The starting design is an 88-residue helical minibinder directed at a SAV-6107-like HEPN domain-containing protein from Segniliparus. It lays its third helix against a helical face of the target, with its fourth helix alongside. All structures here, and every gain or loss, are computational estimates and have not been measured.

Target sequence: MKITRTFKHGAMTFVRGSKPGLCGELLRRADARLFAAMEPGDPLERFLRAYQAALGGAGALLVSVEQPGGRRADRNAWARLAKVPGFELWAQHFHRTSKMRALAQAGTADVPDEEQLHGFVRQVGEFLCDVEDFLRAGAGCGAVQSERERKTA

Starting design: MLKPEARRLEKLLEEIVEKVEADEPVREQLRELVELFEEAFGKGKSGRRARYMVRQMAEYAALIETHPDKLRFAEGLARDVREAIEEL

Structure prediction before any mutation:
Amino acid sequence: MKITRTFKHGAMTFVRGSKPGLCGELLRRADARLFAAMEPGDPLERFLRAYQAALGGAGALLVSVEQPGGRRADRNAWARLAKVPGFELWAQHFHRTSKMRALAQAGTADVPDEEQLHGFVRQVGEFLCDVEDFLRAGAGCGAVQSERERKTA
Amino acid sequence: MLKPEARRLEKLLEEIVEKVEADEPVREQLRELVELFEEAFGKGKSGRRARYMVRQMAEYAALIETHPDKLRFAEGLARDVREAIEEL
């Protein structure tokens, strides 16, 4: 059931000088979308809101670890998240979800039923908690960027 | 994590599952569960997980009251709360 939760505090290498206030703001926005997905309503819209909350969580994490000037062609949040240690399975899960979302929006796949939607919302909540734990462990630690710079150019 | 409150939560979860299996009402127990969970995890240790769990508990409660497979949802609720107790 759980995709990943073996994320440790304090022992991880993290970016020092990240923007904690921005990450907190992004997580609060993700909360708002997830809470909206928990309100009664159209199942497809609830699904979309929960997925958008997950994207917001990924965004918050990626802001904390990615180099500001490193804008690459890869705009897929899940592909970028997959490079973060401890988040590979989350990235894989949400990548599959983004395909299902696109098919459902196009009318070519079934919309999640109540049980499936409940489970998905719960998973997004777990993901956002894992993101928060990651960010808290990184407050005042070095960046993943520093490890990359030790490698070749 | 407070040991006395964790024990109370565990007792409530057991009662909820047993009553749902016996097709007995659990509305009061579910309300008490939410209140106790908020007290255990909302003070000093308040966090995102606790806020999500409270809202997810409300959705579980609705499913337990209306869904033909209500025992599955009661067991799911119990599992999720136990995991939260162990990790928070």

At one end of the interface, the binder's Arg48 and Arg51 meet acidic target residues. In the middle, the binder's Tyr52 and Arg55 cover a largely nonpolar patch that includes the target's Leu34, Phe35 and Met38. Farther along, the binder's Gln56, Glu59 and Tyr60 gather around the target's His118, while Asp80 on the fourth helix pairs with the target's Arg122. Each mutant is made from, and compared with, the best design so far, called the incumbent.

## Mutant 1: R48W and R72N

If R48W and R72N were made, binding would probably be severely compromised. In the incumbent, Arg48 lies against the target's Leu27, Leu128 and Cys129 and forms salt bridges with Asp31 and Glu132. Tryptophan offers nonpolar surface but no charge, and the mutant has no reliable docked structure. The binder's Arg72, on the fourth helix, only grazes the target's Glu115, so position 48 is the likelier culprit, though the pair cannot prove it.

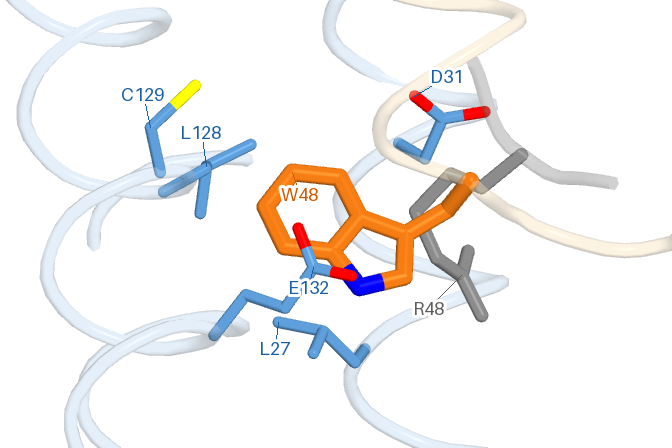
R48W beside the target's Leu27, Asp31, Leu128, Cys129 and Glu132, with the old side chain gray, the new one orange and target residues blue. Dashes in these pictures mark polar contacts in a single prediction; the text goes by what most predictions agree on, which may be fewer bonds.

## Mutant 2: R48K

The predicted binding call for R48K is a large loss. Lysine keeps the positive charge, yet no convincing complex emerges. Arginine's longer side chain ends in a broad, flat group with several hydrogen-bond donors, which probably lets it span the target's Asp31 and Glu132 in a way lysine cannot.

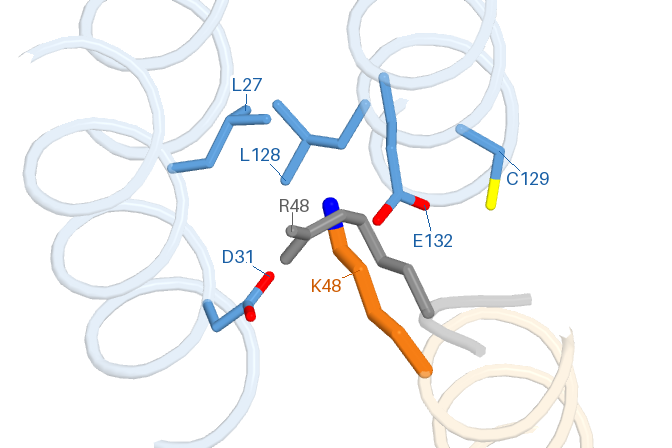
R48K laid onto the earlier pose, near the target's Asp31 and Glu132.

## Mutant 3: R48I and E59Y

The R48I and E59Y changes seem to hurt predicted binding badly. Isoleucine cannot replace the salt bridges of Arg48. Farther along the third helix, tyrosine adds bulk and removes the charge where Glu59 pairs with the target's Arg46 and hydrogen-bonds to His118. The placement becomes uncertain, and either replacement could contribute.

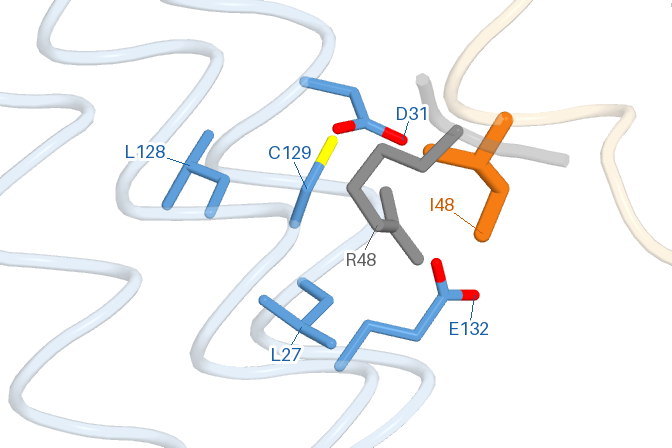
R48I laid onto the earlier pose, among the target's Leu27, Asp31, Leu128 and Glu132.

## Mutant 4: Q56L and E59S

If Q56L and E59S were made, binding would probably be improved. The binder's Gln56 touches the target's His118 and Arg122 and hydrogen-bonds to the His118 backbone. Leu56 gives up that bond and rests against Met38 and Arg122, plausibly extending the nonpolar center of the interface. Ser59 loses the salt bridge to the target's Arg46 but still hydrogen-bonds to His118.

The binder also shifts, so that its Arg51 and Tyr52 release the target's Asp31, while its Arg49 and Tyr52 find hydrogen bonds to the target's backbone. The credit cannot be divided, and both replacements enter the new incumbent.

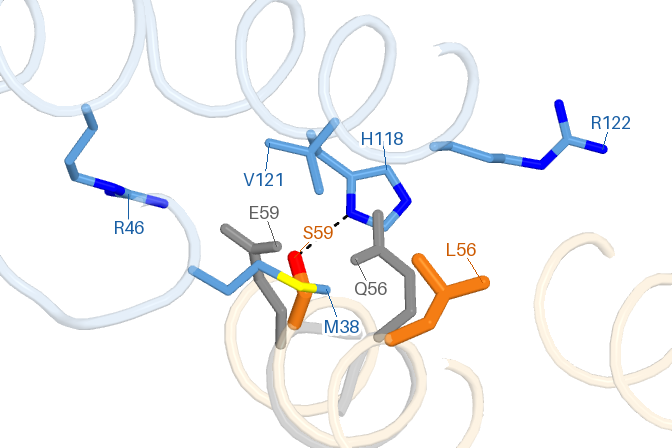
Q56L and E59S with the target's Met38, Arg46, His118, Val121 and Arg122.

## Mutant 5: R48F and R49D

The computed call for R48F with R49D is a large loss of binding. The incumbent's Arg49 touches the target's Cys129, hydrogen-bonds to its backbone and pairs with Asp133. Aspartate puts a negative charge beside this acidic region just as phenylalanine removes the positive one at position 48. That mismatch may be why no dependable pose is found.

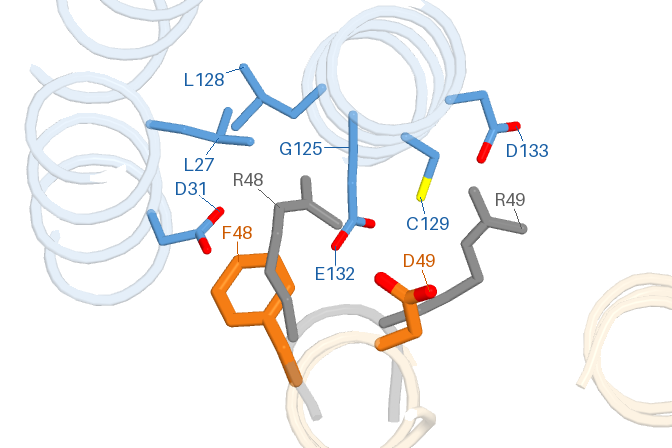
R48F and R49D laid onto the earlier pose, near the target's Asp31, Cys129, Glu132 and Asp133.

## Mutant 6: R51Q and D80K

The R51Q and D80K changes seem to hurt greatly in the prediction. On the third helix, Arg51 now leans on the target's Phe35, while on the fourth, Asp80 forms a salt bridge with the target's Arg122. Lysine would turn that attraction into repulsion. This could explain the lack of a settled complex, although the glutamine may also matter.

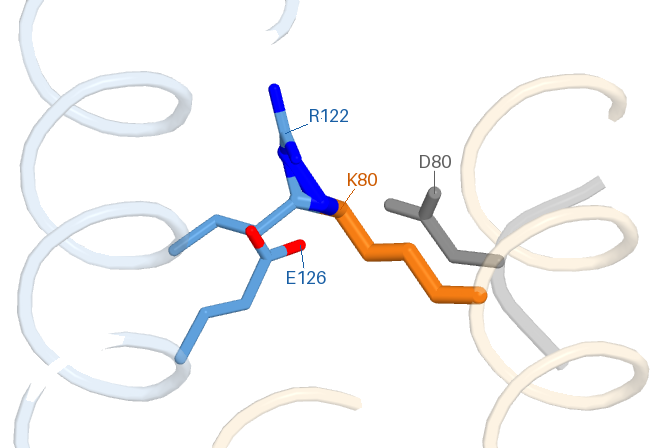
D80K with the target's Arg122 and Glu126.

## Mutant 7: R49Q and Y60K

If R49Q and Y60K were made, binding would probably be compromised. The binder's Arg49 engages the target's Cys129 and Asp133, and its Tyr60 rests on His118, but neither new side chain keeps a lasting contact. The pose moves, restoring the binder's Tyr52 to the target's Asp31 but breaking the hydrogen bond from Ser59 to His118. Loosening both ends of the third helix seems to outweigh what the middle regains.

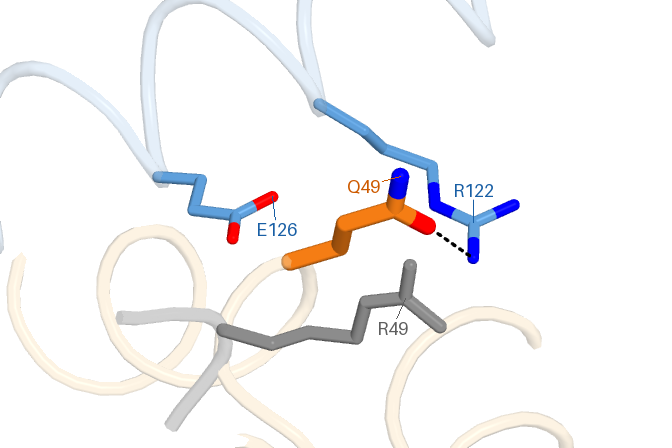
R49Q with the target's Arg122 and Glu126, the old binder laid onto the new pose.

## Mutant 8: R48K and Y52E

The predicted call for R48K with Y52E is a heavy loss. The binder's Tyr52 covers the target's Leu34 and Gly125, a poor setting for glutamate's charge. However, R48K alone already left the starting design without a credible pose, so the same result here says little about position 52.

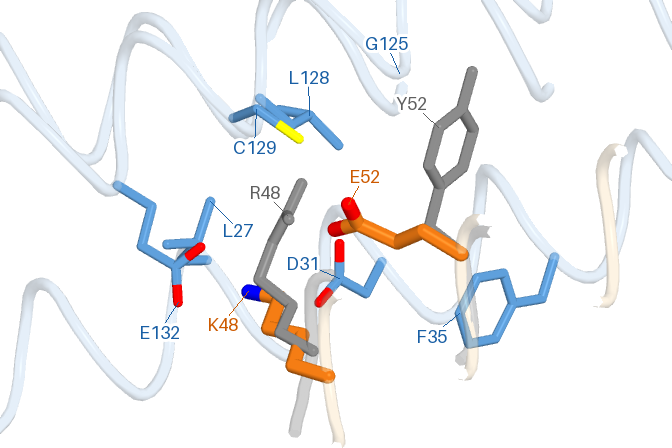
R48K and Y52E laid onto the earlier pose, near the target's Asp31, Phe35, Gly125 and Glu132.

## Mutant 9: L56N

The L56N change seems to hurt computed binding. Asparagine still touches the target's Arg122 but loses leucine's contact with Met38. As the binder shifts, its Arg49 also loses its salt bridge and backbone hydrogen bond. This single replacement suggests that position 56 benefits from a nonpolar side chain able to reach the methionine.

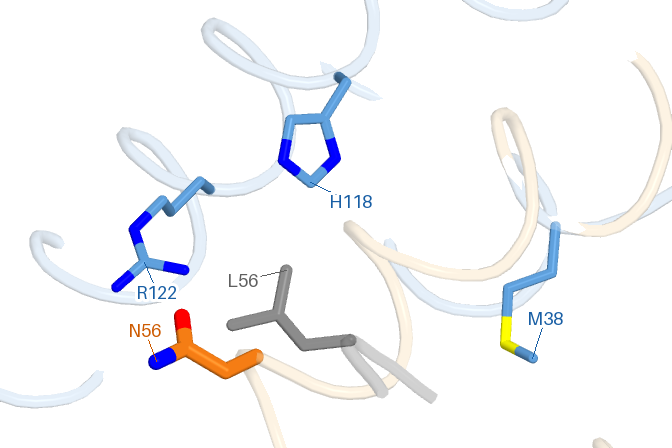
L56N with the target's Met38, His118 and Arg122.

## Mutant 10: G76Q

If G76Q were made, binding would probably be improved. Gly76, on the fourth helix, makes no lasting contact, whereas glutamine reaches the target's Arg122. It probably fills unused space, and it also suits a helix better than glycine does. Elsewhere, the binder's Arg51 and Tyr52 return to the target's Asp31, while Arg49 loses its polar contacts. G76Q joins the incumbent.

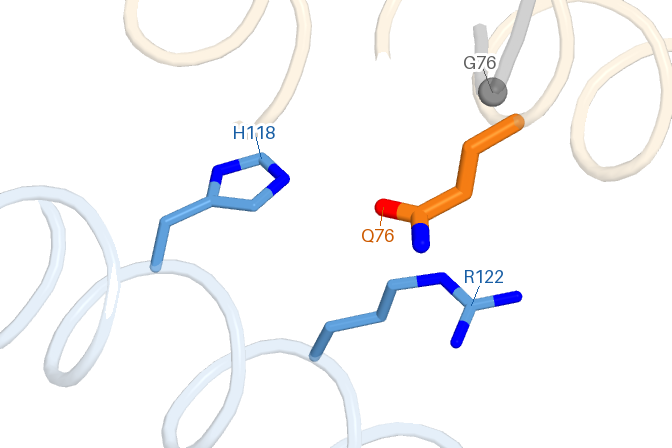
G76Q with the target's His118 and Arg122.

## Mutant 11: Y52M and L63F

The computed binding call for Y52M with L63F is a large loss. Tyr52 now spreads over the target's nonpolar patch and hydrogen-bonds to Asp31, and Leu63, late in the third helix, lies against the target's Glu115 and His118. Flexible methionine may fit the patch poorly, or phenylalanine may crowd its neighbors. With no trustworthy pose, the cause stays open.

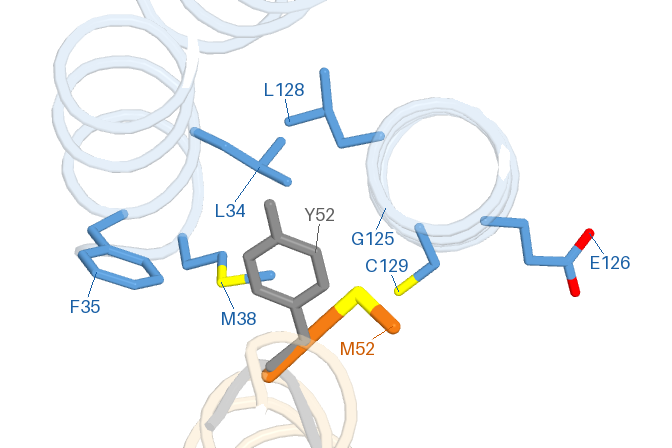
Y52M laid onto the earlier pose, near the target's Leu34, Phe35, Met38 and Gly125.

## Mutant 12: R49S and D80E

The R49S and D80E changes seem to hurt predicted binding severely, and the docking becomes unreliable. Serine shortens a side chain that touches the target's Cys129. Glutamate keeps the charge that pairs Asp80 with the target's Arg122, but its extra length might disturb that pairing or approach the target's like-charged Glu126. Neither explanation is tested separately.

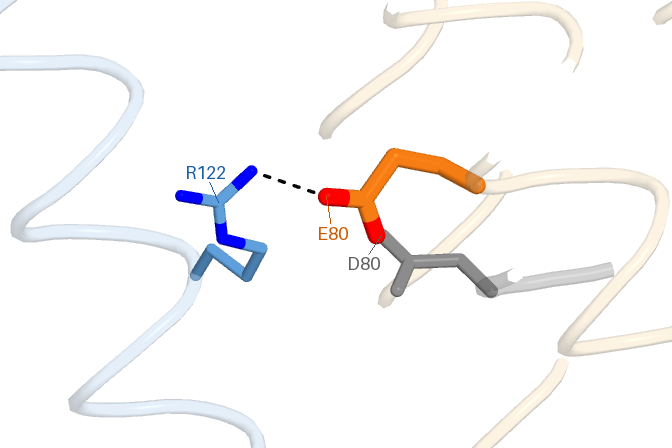
D80E with the target's Arg122.

## Mutant 13: R49K and R51L

If R49K and R51L were made, binding would probably be badly compromised. Lys49 stays on the target's Cys129 and gains a salt bridge with Asp133. Leu51 touches the target's Phe35 but gives up arginine's salt bridge with Asp31, and the binder's Tyr52 also leaves Asp31 as the pose shifts. Mutant 4 improved despite similar losses at Asp31, so the contacts do not fully explain this drop.

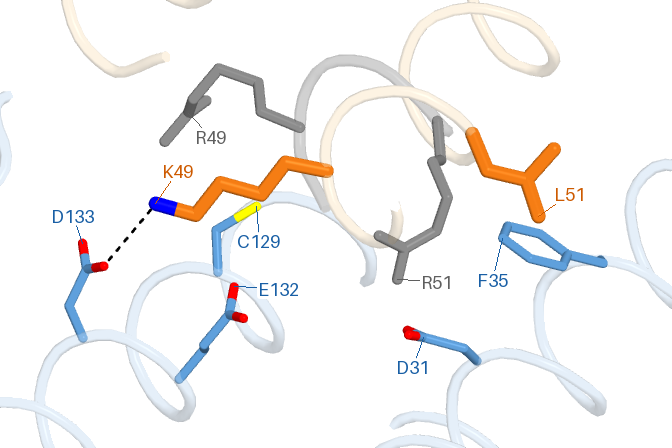
R49K and R51L with the target's Asp31, Phe35, Cys129 and Asp133.

## Mutant 14: Y52I and E83R

The predicted binding call for Y52I with E83R is a gain. Ile52 loses tyrosine's hydrogen bond to the target's Asp31 and covers less surface, but stays on Leu34, Phe35 and Gly125. On the fourth helix, Glu83 has no stable contact, whereas Arg83 forms a salt bridge with the target's Glu126 despite lying near the positive Arg122. The new charge pair may drive the gain, or compact isoleucine may fit better. Both replacements pass into the incumbent.

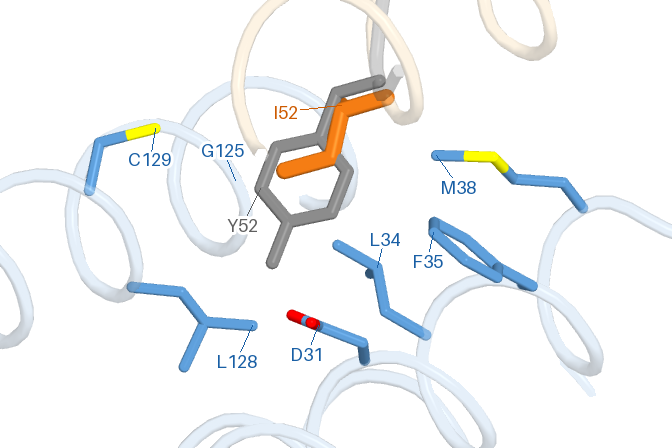
Y52I with the target's Asp31, Leu34, Phe35, Met38 and Gly125.

## Mutant 15: R55T and L63N

The R55T and L63N changes seem to hurt sharply in the prediction. Thr55 still touches the target's Phe35 and Met38, as arginine does. Asn63, however, loses leucine's hold on the target's Glu115 and His118 and merely brushes Glu114. The binder shifts, breaking its Arg51 salt bridge and its Tyr60 hydrogen bond to the target's Arg122. The contacts point toward position 63, though threonine's shorter reach and weaker helix preference could contribute.

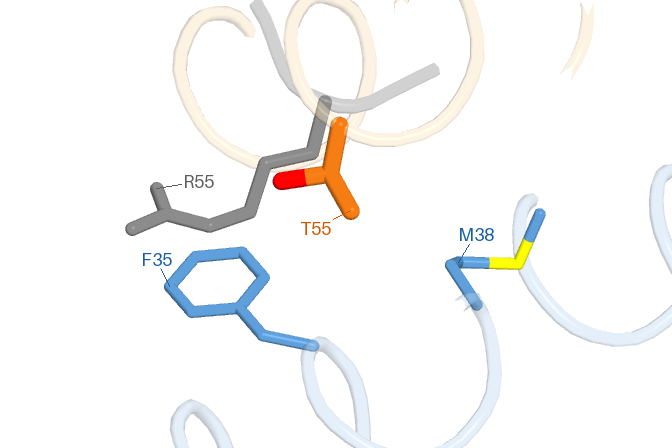
R55T with the target's Phe35 and Met38.

## Mutant 16: E5D and M57A

If E5D and M57A were made, binding would probably be compromised. Neither position 5, on the binder's first helix, nor position 57, on its third, holds a contact with the target before or after. The interface offers no explanation, although the shorter side chains might weaken the binder's own fold.

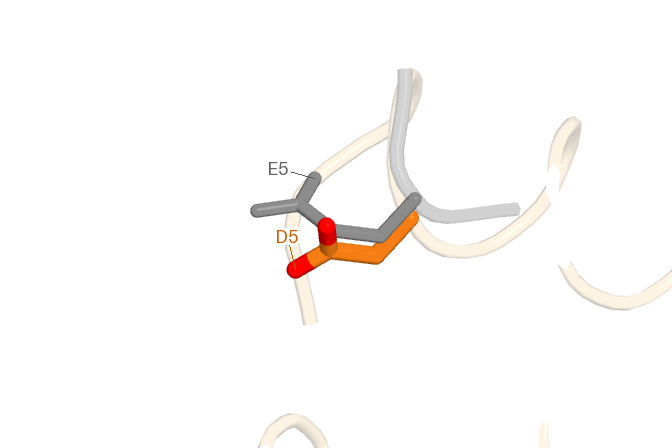
E5D, with no target residue close enough to be drawn.

## Mutant 17: R48Q and Y60H

The computed call for R48Q with Y60H is a large loss of binding. Neutral glutamine cannot form the salt bridges of Arg48. Histidine is shorter than Tyr60, which rests on the target's His118 and hydrogen-bonds to Arg122. As with every replacement at position 48, no secure pose results, though the histidine may share responsibility.

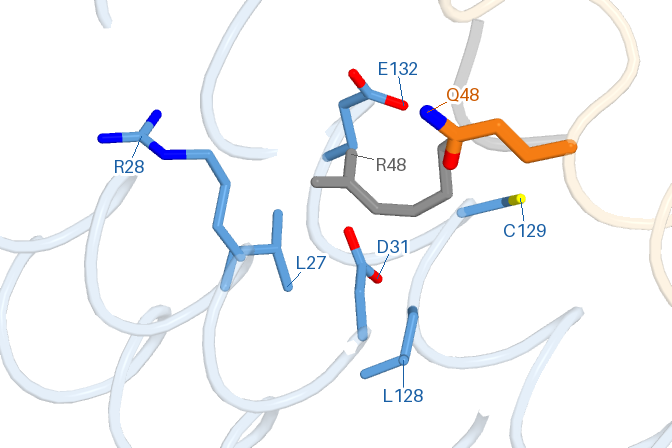
R48Q laid onto the earlier pose, near the target's Leu27, Arg28, Asp31 and Glu132.

## The resulting design

The best design overall is mutant 14, which carries Y52I, Q56L, E59S, G76Q and E83R. Its interface is modelled with confidence, and its predicted binding is far better than that of the starting design.

Final sequence: MLKPEARRLEKLLEEIVEKVEADEPVREQLRELVELFEEAFGKGKSGRRARIMVRLMASYAALIETHPDKLRFAEQLARDVRRAIEEL

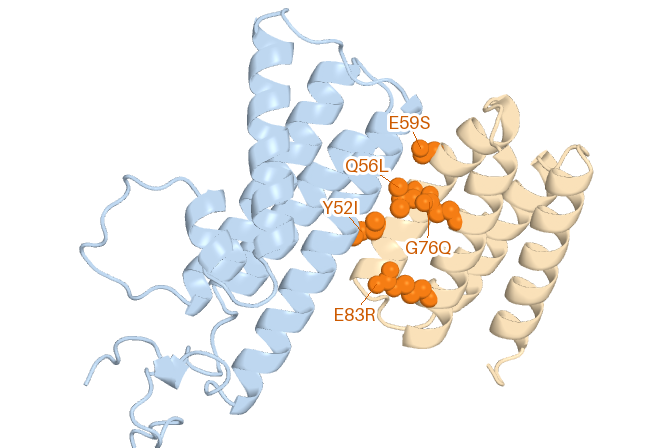
The whole final complex, with the target pale blue, the binder pale orange and the side chains that differ from the start as orange spheres.

## What this target wants

The predictions favor arginine at binder position 48, spanning the target's Asp31 and Glu132, and even lysine is a poor substitute. They also favor keeping Arg49 and Arg51 near this acidic region, although those residues were only changed in pairs.

In the center, the favored design covers the target's Leu34, Phe35, Met38 and Gly125 with nonpolar surface from Ile52, Leu56 and the long stem of Arg55. Around the target's His118, it uses a small hydrogen-bonding Ser59, an aromatic Tyr60 and a nonpolar Leu63, with the binder's His67, Arg72 and Phe73 meeting the target's Glu115. On the fourth helix, Gln76 lies against the target's Arg122, Asp80 pairs with that same arginine, and Arg83 pairs with the target's Glu126.

The clearest things to avoid, according to the predictions, are replacing Arg48, putting a short polar residue at 56 and leaving glycine at 76. Paired replacements also caution against altering Asp80 or Leu63, and against assuming that residues outside the interface can be shortened at no cost.